# Mutating a nanobody against an alphaproteobacterial monooxygenase

Target, a monooxygenase from Alphaproteobacteria (possibly one domain of it): MSGFYVLAVPEFASLIDAAIKSGASKVHPRRGYYQLVEFDSEIEIWRRDTHMNEAVWYGCLTGGLDGKIAHFDADRLKLVATNEPILGAASA

Starting binder, a 122-residue nanobody: QVQLQESGGGLVQPGGSLRLSCAASGYTFGVLAMNWVRQAPGEGREWVSGINVAIDMPYYADSVKGRFTIARDNVKNTLYLLMDSLKSDDTAVYYCARWDFIPERLTLAWYWGQGTQVTVSS

Predicted complex (target, then binder):
């Protein structure tokens, strides 16, 4: 199981909706200030599905992640499970 | 209470360079991102660049990629914008802005500086 934590603020609600559209395996109820969104081996979320502007979009990974960022730019966020091999260095 | 103060603006010729600074003071809790936003005369605000604090990763609007560099100094609590290859279209008031999480209301708040004028003119 891999996942990432979304800060439970109105500005990030559309990120959870986009994650569901992109194949999230489970969205947990809020615990504390965060909601955990689970994914299996990988998930790829497109900013266009969130309706977020770039400033909001780039601020979205504040709660941490059980997995790795494979890609994160103005258009998309790709996360992969920590147990999957990644050939070459992941960008940061 | 967070207070932000920009400096480093001025008049510069096309092709020139400037370095903007934003000093932050006061108690900071729940900082998510630090940003530069600009507003040209008679226009709305345009996001220029930002840093996600959690992953320390800089991002740029397409209009400034390759010409501007954002950086921060955590020891001095200062955000920088290095502007190279300036064009007349870059003329604007540049604001430092921060996103903070407000736990009591489960929401975000923006904190803004007063702005610094950048004028690119021959």
């Amino acid at each position: 199981m891999s996942g990432f934590y979304v800060l439970a603020v109105p500005e990030f609600a559309s990120l959870i909706d986009a994650a569901i559209k992109s194949g999230a395996s489970k969205v947990h109820p809020r615990r504390g200030y965060y909601q955990l969104v689970e994914f299996d081996s990988e998930i790829e979320i497109w900013r266009r599905d969130t309706h977020m502007n770039e400033a909001v979009w780039y601020g979205c990974l504040t709660g941490g992640l059980d997995g790795k960022i494979a890609h994160f730019d103005a258009d998309r966020l790709k996360l992969v499970a920590t147990n999957e091999p990644i050939l070459g260095a992941a960008s940061a | 209470q967070v207070q932000l103060q920009e400096s480093g603006g001025g008049l510069v010729q096309p092709g020139g360079s400037l370095r903007l600074s934003c000093a932050a003071s006061g108690y900071t809790f729940g900082v998510l991102a630090m940003n530069w936003v600009r507003q040209a005369p008679g226009e709305g605000r345009e996001w220029v660049s930002g840093i996600n604090v959690a992953i320390d990763m800089p991002y740029y609007a397409d209009s400034v990629k390759g010409r501007f560099t954002i950086a921060r100094d955590n020891v001095k609590n200062t955000l920088y914008l290095l502007m190279d290859s300036l064009k007349s279209d870059d003329t604007a008031v540049y604001y430092c802005a921060r996103w903070d999480f407000i736990p009591e209301r489960l929401t975000l708040a923006w904190y803004w500086g007063q702005g610094t004028q950048v004028t690119v003119s021959s």

The target site was largely hydrophobic. The binder's CDR3 loop covered target Leu7, Val9, Glu11, Phe12, Tyr33 and Val56, while CDR2 lay against target Tyr58, Thr62, Ile69 and Phe72. Numbering is sequential along each chain and follows no antibody scheme.

All structures and binding outcomes were predictions from modelled interfaces, not measurements. Each trial modified the current lead, initially the starting binder.

## Trial 1: N35Y and Y59M

When N35Y and Y59M were put into the binder, predicted affinity held about level. In CDR1, Asn35 had grazed target Ala55, whereas Tyr35 packed against it and hydrogen-bonded to its backbone. In CDR2, Met59 kept the contact with target Tyr58 and added Phe72, but binder Ile55 lost target Ile69. The added contacts brought no evident net benefit, and neither mutation was kept.

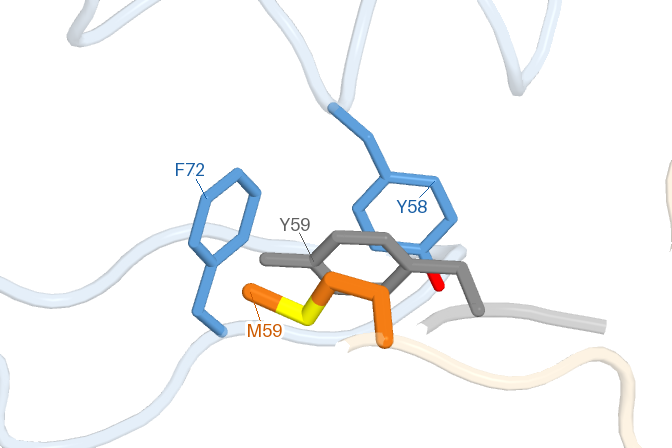
Y59M is shown beside target Tyr58 and Phe72, with the old side chain gray, the new one orange and target residues blue. Here and below, any dashes link polar atoms that lie close in one sampled model; some don't hold up in repeat predictions, and the text doesn't count them.

## Trial 2: A54V and T107R

Introduced together, A54V and T107R improved predicted affinity, and the variant became the current lead. Binder Val54 rested on target Thr62 as alanine had, perhaps covering its methyl group more fully. In CDR3, Thr107 had brushed target Val9 and Glu11, and Arg107 brushed only Val9. Binder Leu32 lost its packing against target Leu7, as did binder Ile55 against Ile69 and Phe72, so the contacts did not readily explain the gain.

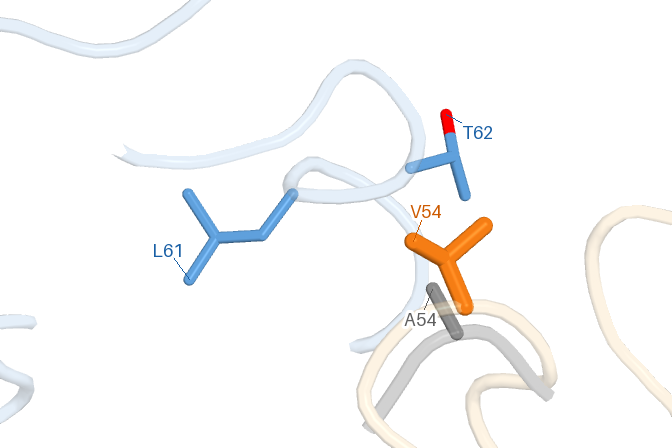
A54V is shown beside target Leu61 and Thr62.

## Trial 3: Y59D and R107W

The binder carrying Y59D and R107W was predicted to bind far more weakly than the current lead and was discarded. Binder Tyr59 had lain against target Tyr58 and Phe72, while binder Arg107 was peripheral. The variant could not be placed reliably. A carboxylate would plausibly suit that aromatic patch poorly, although the two mutations were not tested apart.

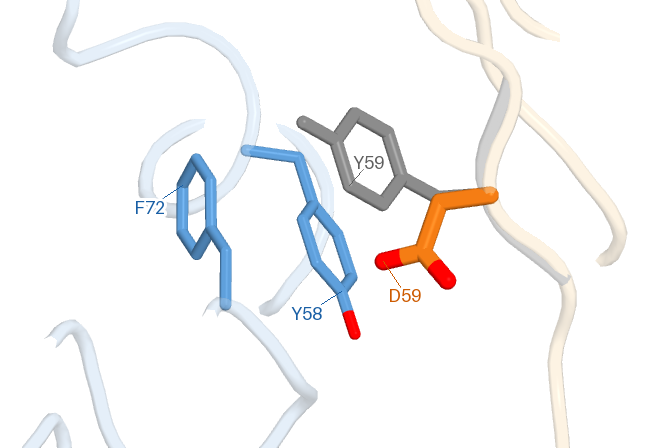
Y59D is overlaid on the earlier design's pose, beside target Tyr58 and Phe72.

## Trial 4: I55F and L108N

The effect of I55F and L108N was to reduce predicted binding, and both were dropped. Binder Ile55 had only skimmed target Leu61 and Ile69, whereas Leu108 in CDR3 had packed against target Val9 and Glu11. The new contacts were uncertain. Polar asparagine may have weakened the hydrophobic packing, or phenylalanine may have crowded CDR2.

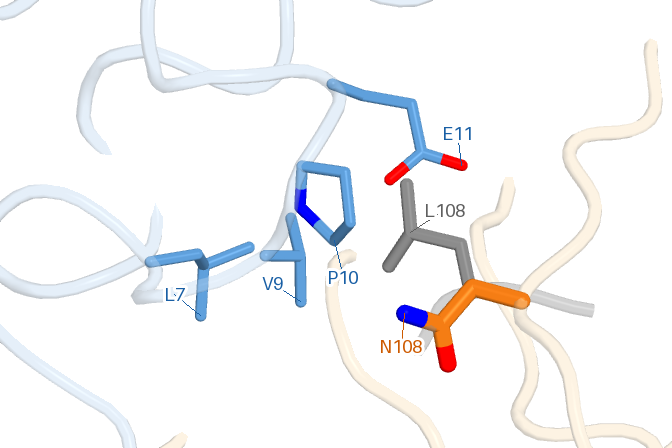
L108N is shown with target Leu7, Val9, Pro10 and Glu11.

## Trial 5: A33L and M57F

Once A33L and M57F were made, the binder was predicted to grip the target more tightly, and it became the current lead. In CDR1, Ala33 had made no stable contact, but Leu33 reached target Tyr58 and Gly59. In CDR2, Met57 had grazed target Ile69, and Phe57 packed against Phe72. Together, these hydrophobic contacts apparently outweighed the packing lost between binder Trp47 and target Glu54 and Tyr58, and between binder Tyr59 and target Phe72.

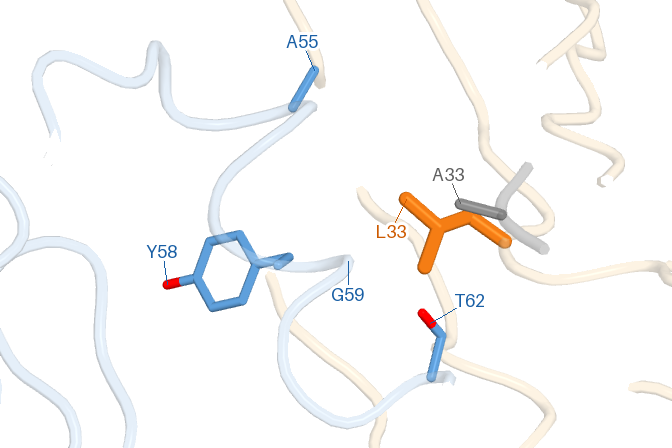
A33L is shown with target Ala55, Tyr58, Gly59 and Thr62.

## Trial 6: F57W

When F57W was put into the binder, predicted affinity rose, and the mutation was carried forward. Binder Trp57 retained the packing against target Phe72, extended it to Ile69 and hydrogen-bonded to the Phe72 backbone. This gain belonged to a single mutation, probably because indole offers both a broader surface and an NH donor that a phenyl ring lacks.

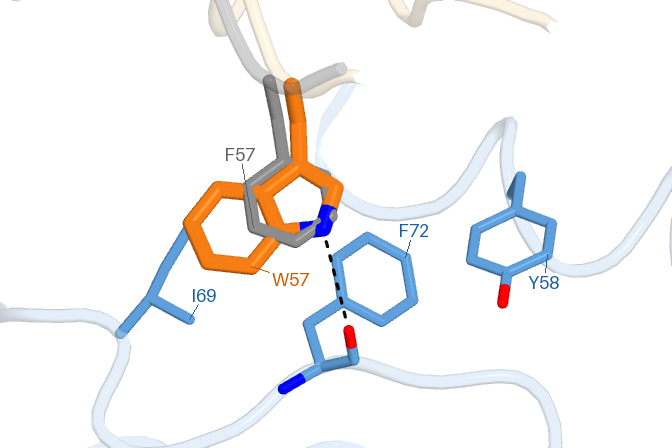
F57W is shown beside target Tyr58, Ile69 and Phe72.

## Trial 7: N52E and P103L

Introducing N52E and P103L severely compromised predicted affinity, so the current lead stood. Asn52 in CDR2 had hydrogen-bonded to the backbone of target Tyr58 and Cys60, and Pro103 in CDR3 had rested on target Tyr33. No dependable pose emerged. Glutamate's charged side chain cannot replace an amide as a donor, and removing proline may have loosened the loop; either could have contributed.

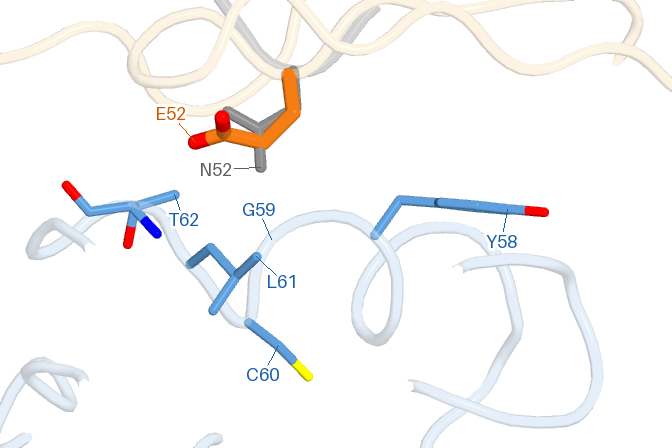
N52E is shown beside the target segment from Tyr58 to Thr62.

## Trial 8: L32V and F101G

With L32V and F101G, the binder was computed to bind much more weakly than the current lead and was rejected. Binder Val32 preserved leucine's contact with target Thr62. Binder Phe101, however, had spanned target Leu7, Val9 and Tyr33, and Gly101 made no lasting contact. Removing the ring from this hydrophobic patch was the likelier cause.

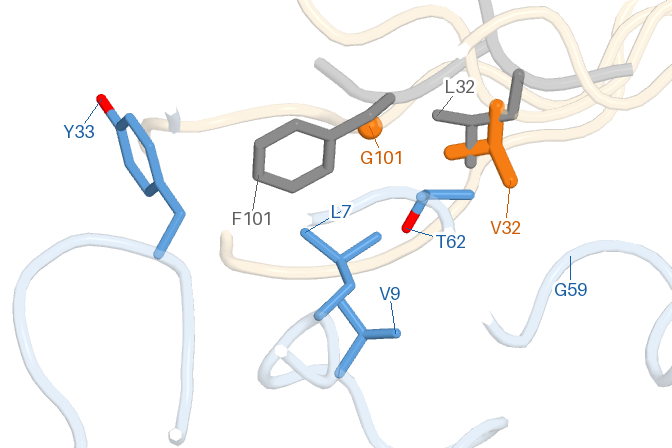
F101G and L32V are shown with target Leu7, Val9, Tyr33, Gly59 and Thr62.

## Trial 9: W57S and L106V

What W57S and L106V did was sharply reduce predicted binding, and the pair was set aside. Binder Ser57 lost tryptophan's packing against target Ile69 and Phe72, along with its hydrogen bond. In CDR3, Leu106 had lightly touched target Ala8, Val9, Arg30 and Tyr33, whereas Val106 settled against Tyr33. Binder Trp47 and Tyr59 regained target Glu54 and Phe72, respectively, but losing the indole probably dominated.

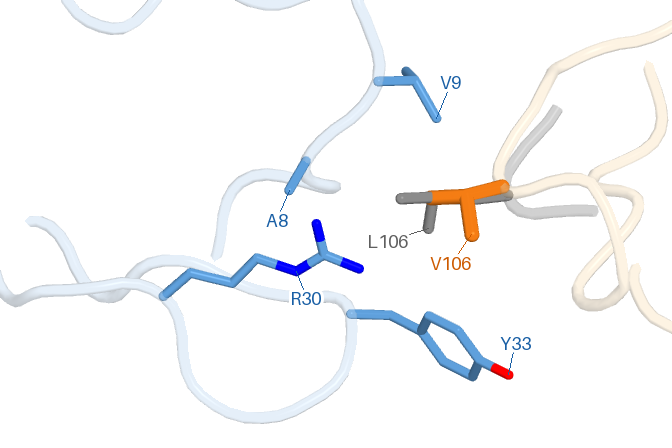
L106V is shown with target Ala8, Val9, Arg30 and Tyr33.

## Trial 10: V54S and F101W

Once V54S and F101W were made, the modelled grip was looser than that of the current lead, and neither was retained. Binder Ser54 still met target Thr62 and added a hydrogen bond to its backbone. Binder Trp101 covered target Leu7, Val9 and Tyr33, as phenylalanine had. These contacts left the decline unexplained, though desolvating serine or accommodating a larger ring may have carried a cost.

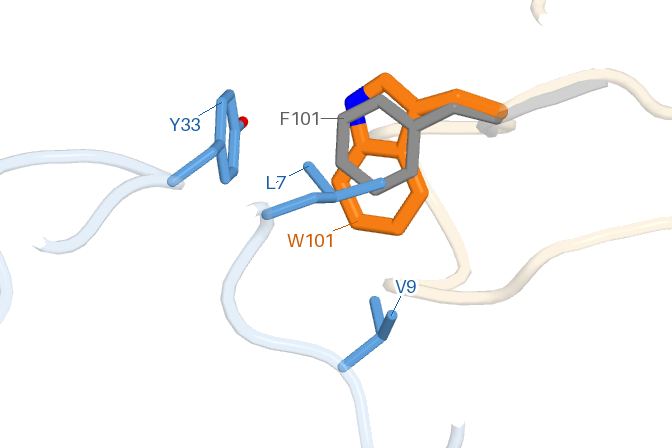
F101W is shown beside target Leu7, Val9 and Tyr33.

## Trial 11: I55V and L106V

When I55V and L106V were put in, predicted affinity rose, and this variant became the current lead. Binder Ile55 had by then been packing against target Leu61 and Phe72; Val55 met Leu61 and Ile69. Binder Val106 replaced leucine's glancing contacts with packing against target Tyr33, which also gained a hydrogen bond from the backbone of binder Pro103. Binder Trp110 lost target Ala55.

The smaller side chains may have let both loops seat better. The presence of L106V here also pointed to W57S as the main liability in trial 9.

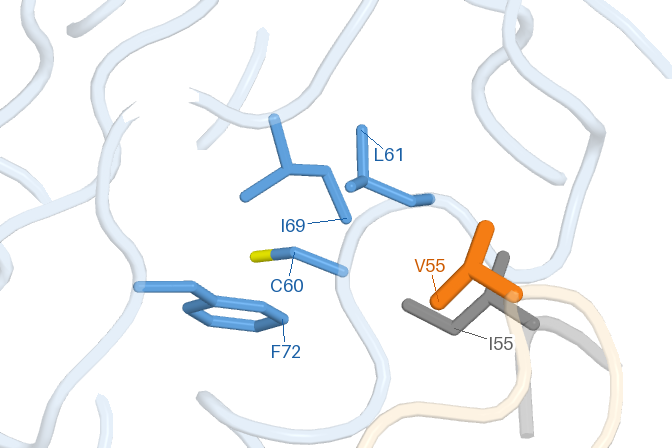
I55V is shown with target Cys60, Leu61, Ile69 and Phe72.

## Trial 12: W57L and L108I

Introduced into the binder, W57L and L108I gave a greatly compromised predicted affinity and were not kept. Binder Trp57 had engaged target Ile69 and Phe72, and binder Leu108 had covered target Val9 and Glu11. The variant's placement was uncertain. Leucine lacks the indole's reach and donor, a plausible cause, although isoleucine's different branching at 108 could also have mattered.

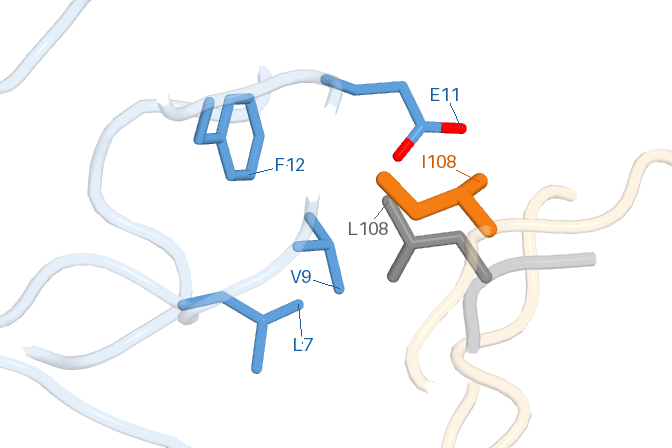
L108I is shown with target Leu7, Val9, Glu11 and Phe12.

## Trial 13: N52L and R107F

The variant with N52L and R107F was predicted to bind far more weakly than the current lead and was dropped. It yielded no trustworthy pose. Binder Arg107 had scarcely reached target Val9, so suspicion fell mainly on binder position 52. Leucine is close to asparagine in size, but its side chain cannot hydrogen-bond to the backbone of target Tyr58 and Cys60.

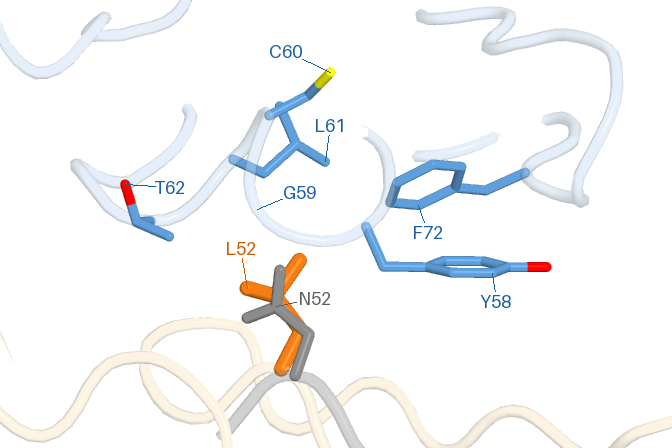
N52L is shown with target Tyr58 through Thr62, and Phe72.

## Trial 14: N52L and F101L

The effect of N52L and F101L was a large reduction in predicted binding, leaving the current lead unchanged. The pair removed both the amide that bonded to target Tyr58 and Cys60 and the ring that covered target Leu7, Val9 and Tyr33. New contacts could not be assigned with confidence. Every replacement of binder Asn52 had accompanied a large loss, though always alongside another mutation.

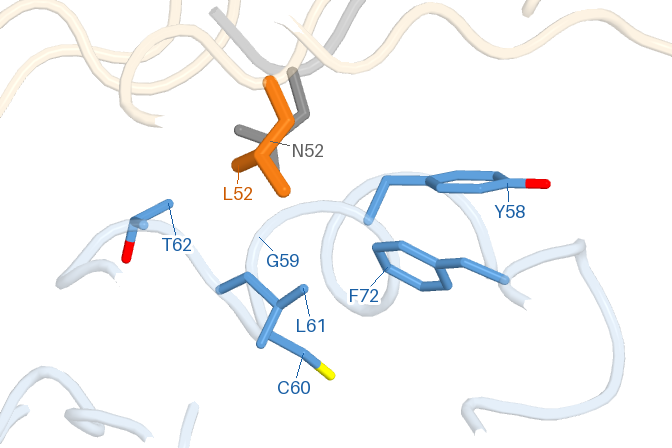
N52L is shown near target residues including Tyr58, Cys60 and Phe72.

## Trial 15: Y59T

Once Y59T was made, the binder was expected to grip far more loosely than the current lead, and the mutation was rejected. Binder Thr59 still contacted target Tyr58, and binder Trp47 regained that residue, but binder Pro103 lost its hydrogen bond to target Tyr33. The contacts only partly explained so large a drop. Tyrosine's broad ring may have helped orient the whole binder.

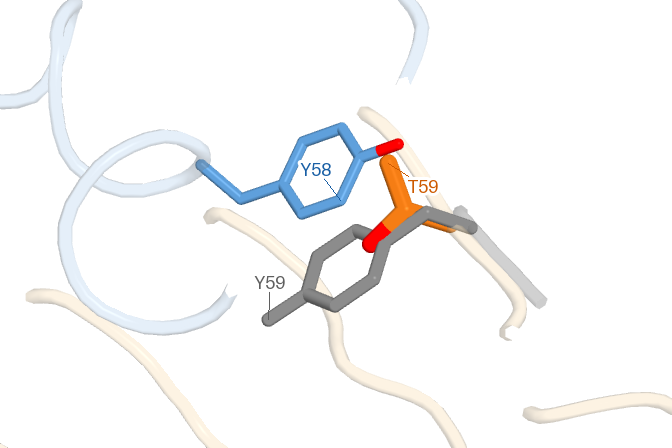
Y59T is shown beside target Tyr58.

## Trial 16: W57Y and P103G

When W57Y and P103G were put into the binder, predicted affinity fell steeply, and neither was adopted. Binder Trp57 had packed against target Ile69 and Phe72, and binder Pro103 against target Tyr33, each also forming a hydrogen bond. No reliable pose was obtained. Tyrosine may have misplaced the donor that tryptophan supplied, or glycine may have made CDR3 too flexible.

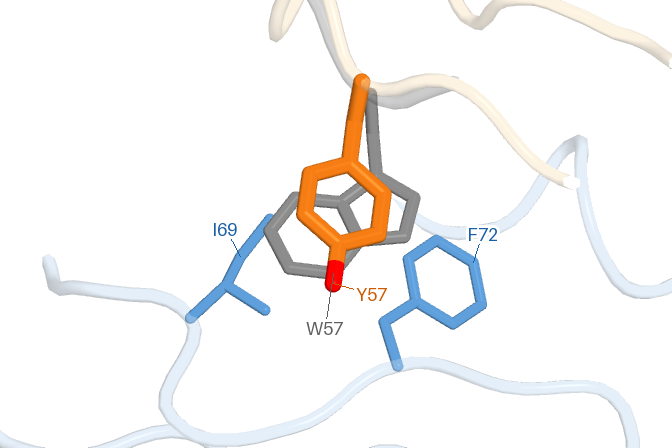
W57Y is overlaid on the earlier design's pose, beside target Ile69 and Phe72.

## Final design and target preferences

The best design came from trial 11 and carried A33L, A54V, I55V, M57W, L106V and T107R. It was predicted to bind far better than the starting binder, with moderate confidence in the modelled interface.

Final sequence: QVQLQESGGGLVQPGGSLRLSCAASGYTFGVLLMNWVRQAPGEGREWVSGINVVVDWPYYADSVKGRFTIARDNVKNTLYLLMDSLKSDDTAVYYCARWDFIPERVRLAWYWGQGTQVTVSS

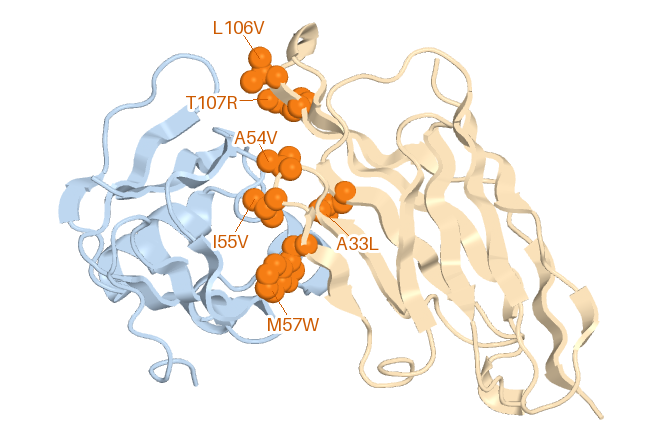
The final complex is shown with the target pale blue, the binder pale orange and side chains that differ from the start as orange spheres.

The predictions favored hydrophobic packing combined with hydrogen bonds to the target's backbone. Single mutations gave the clearest support, favoring binder Trp57 against target Ile69 and Phe72, and binder Tyr59 against target Tyr58. Paired mutations suggested keeping the binder's Asn52 amide for backbone bonding, Phe101 for the patch of target Leu7, Val9 and Tyr33, Pro103 beside that tyrosine, and Leu108 over target Val9 and Glu11. Binder Trp47 and Trp99 also contacted the target but were never varied.

Around these anchors, the predictions favored aliphatic side chains: leucine at binder position 33 and valine at 54, 55 and 106, each introduced with a second mutation. They disfavored variants that replaced Trp57 or Tyr59 with smaller residues, put a charged or nonpolar side chain at 52, or exchanged Phe101, Pro103 or Leu108.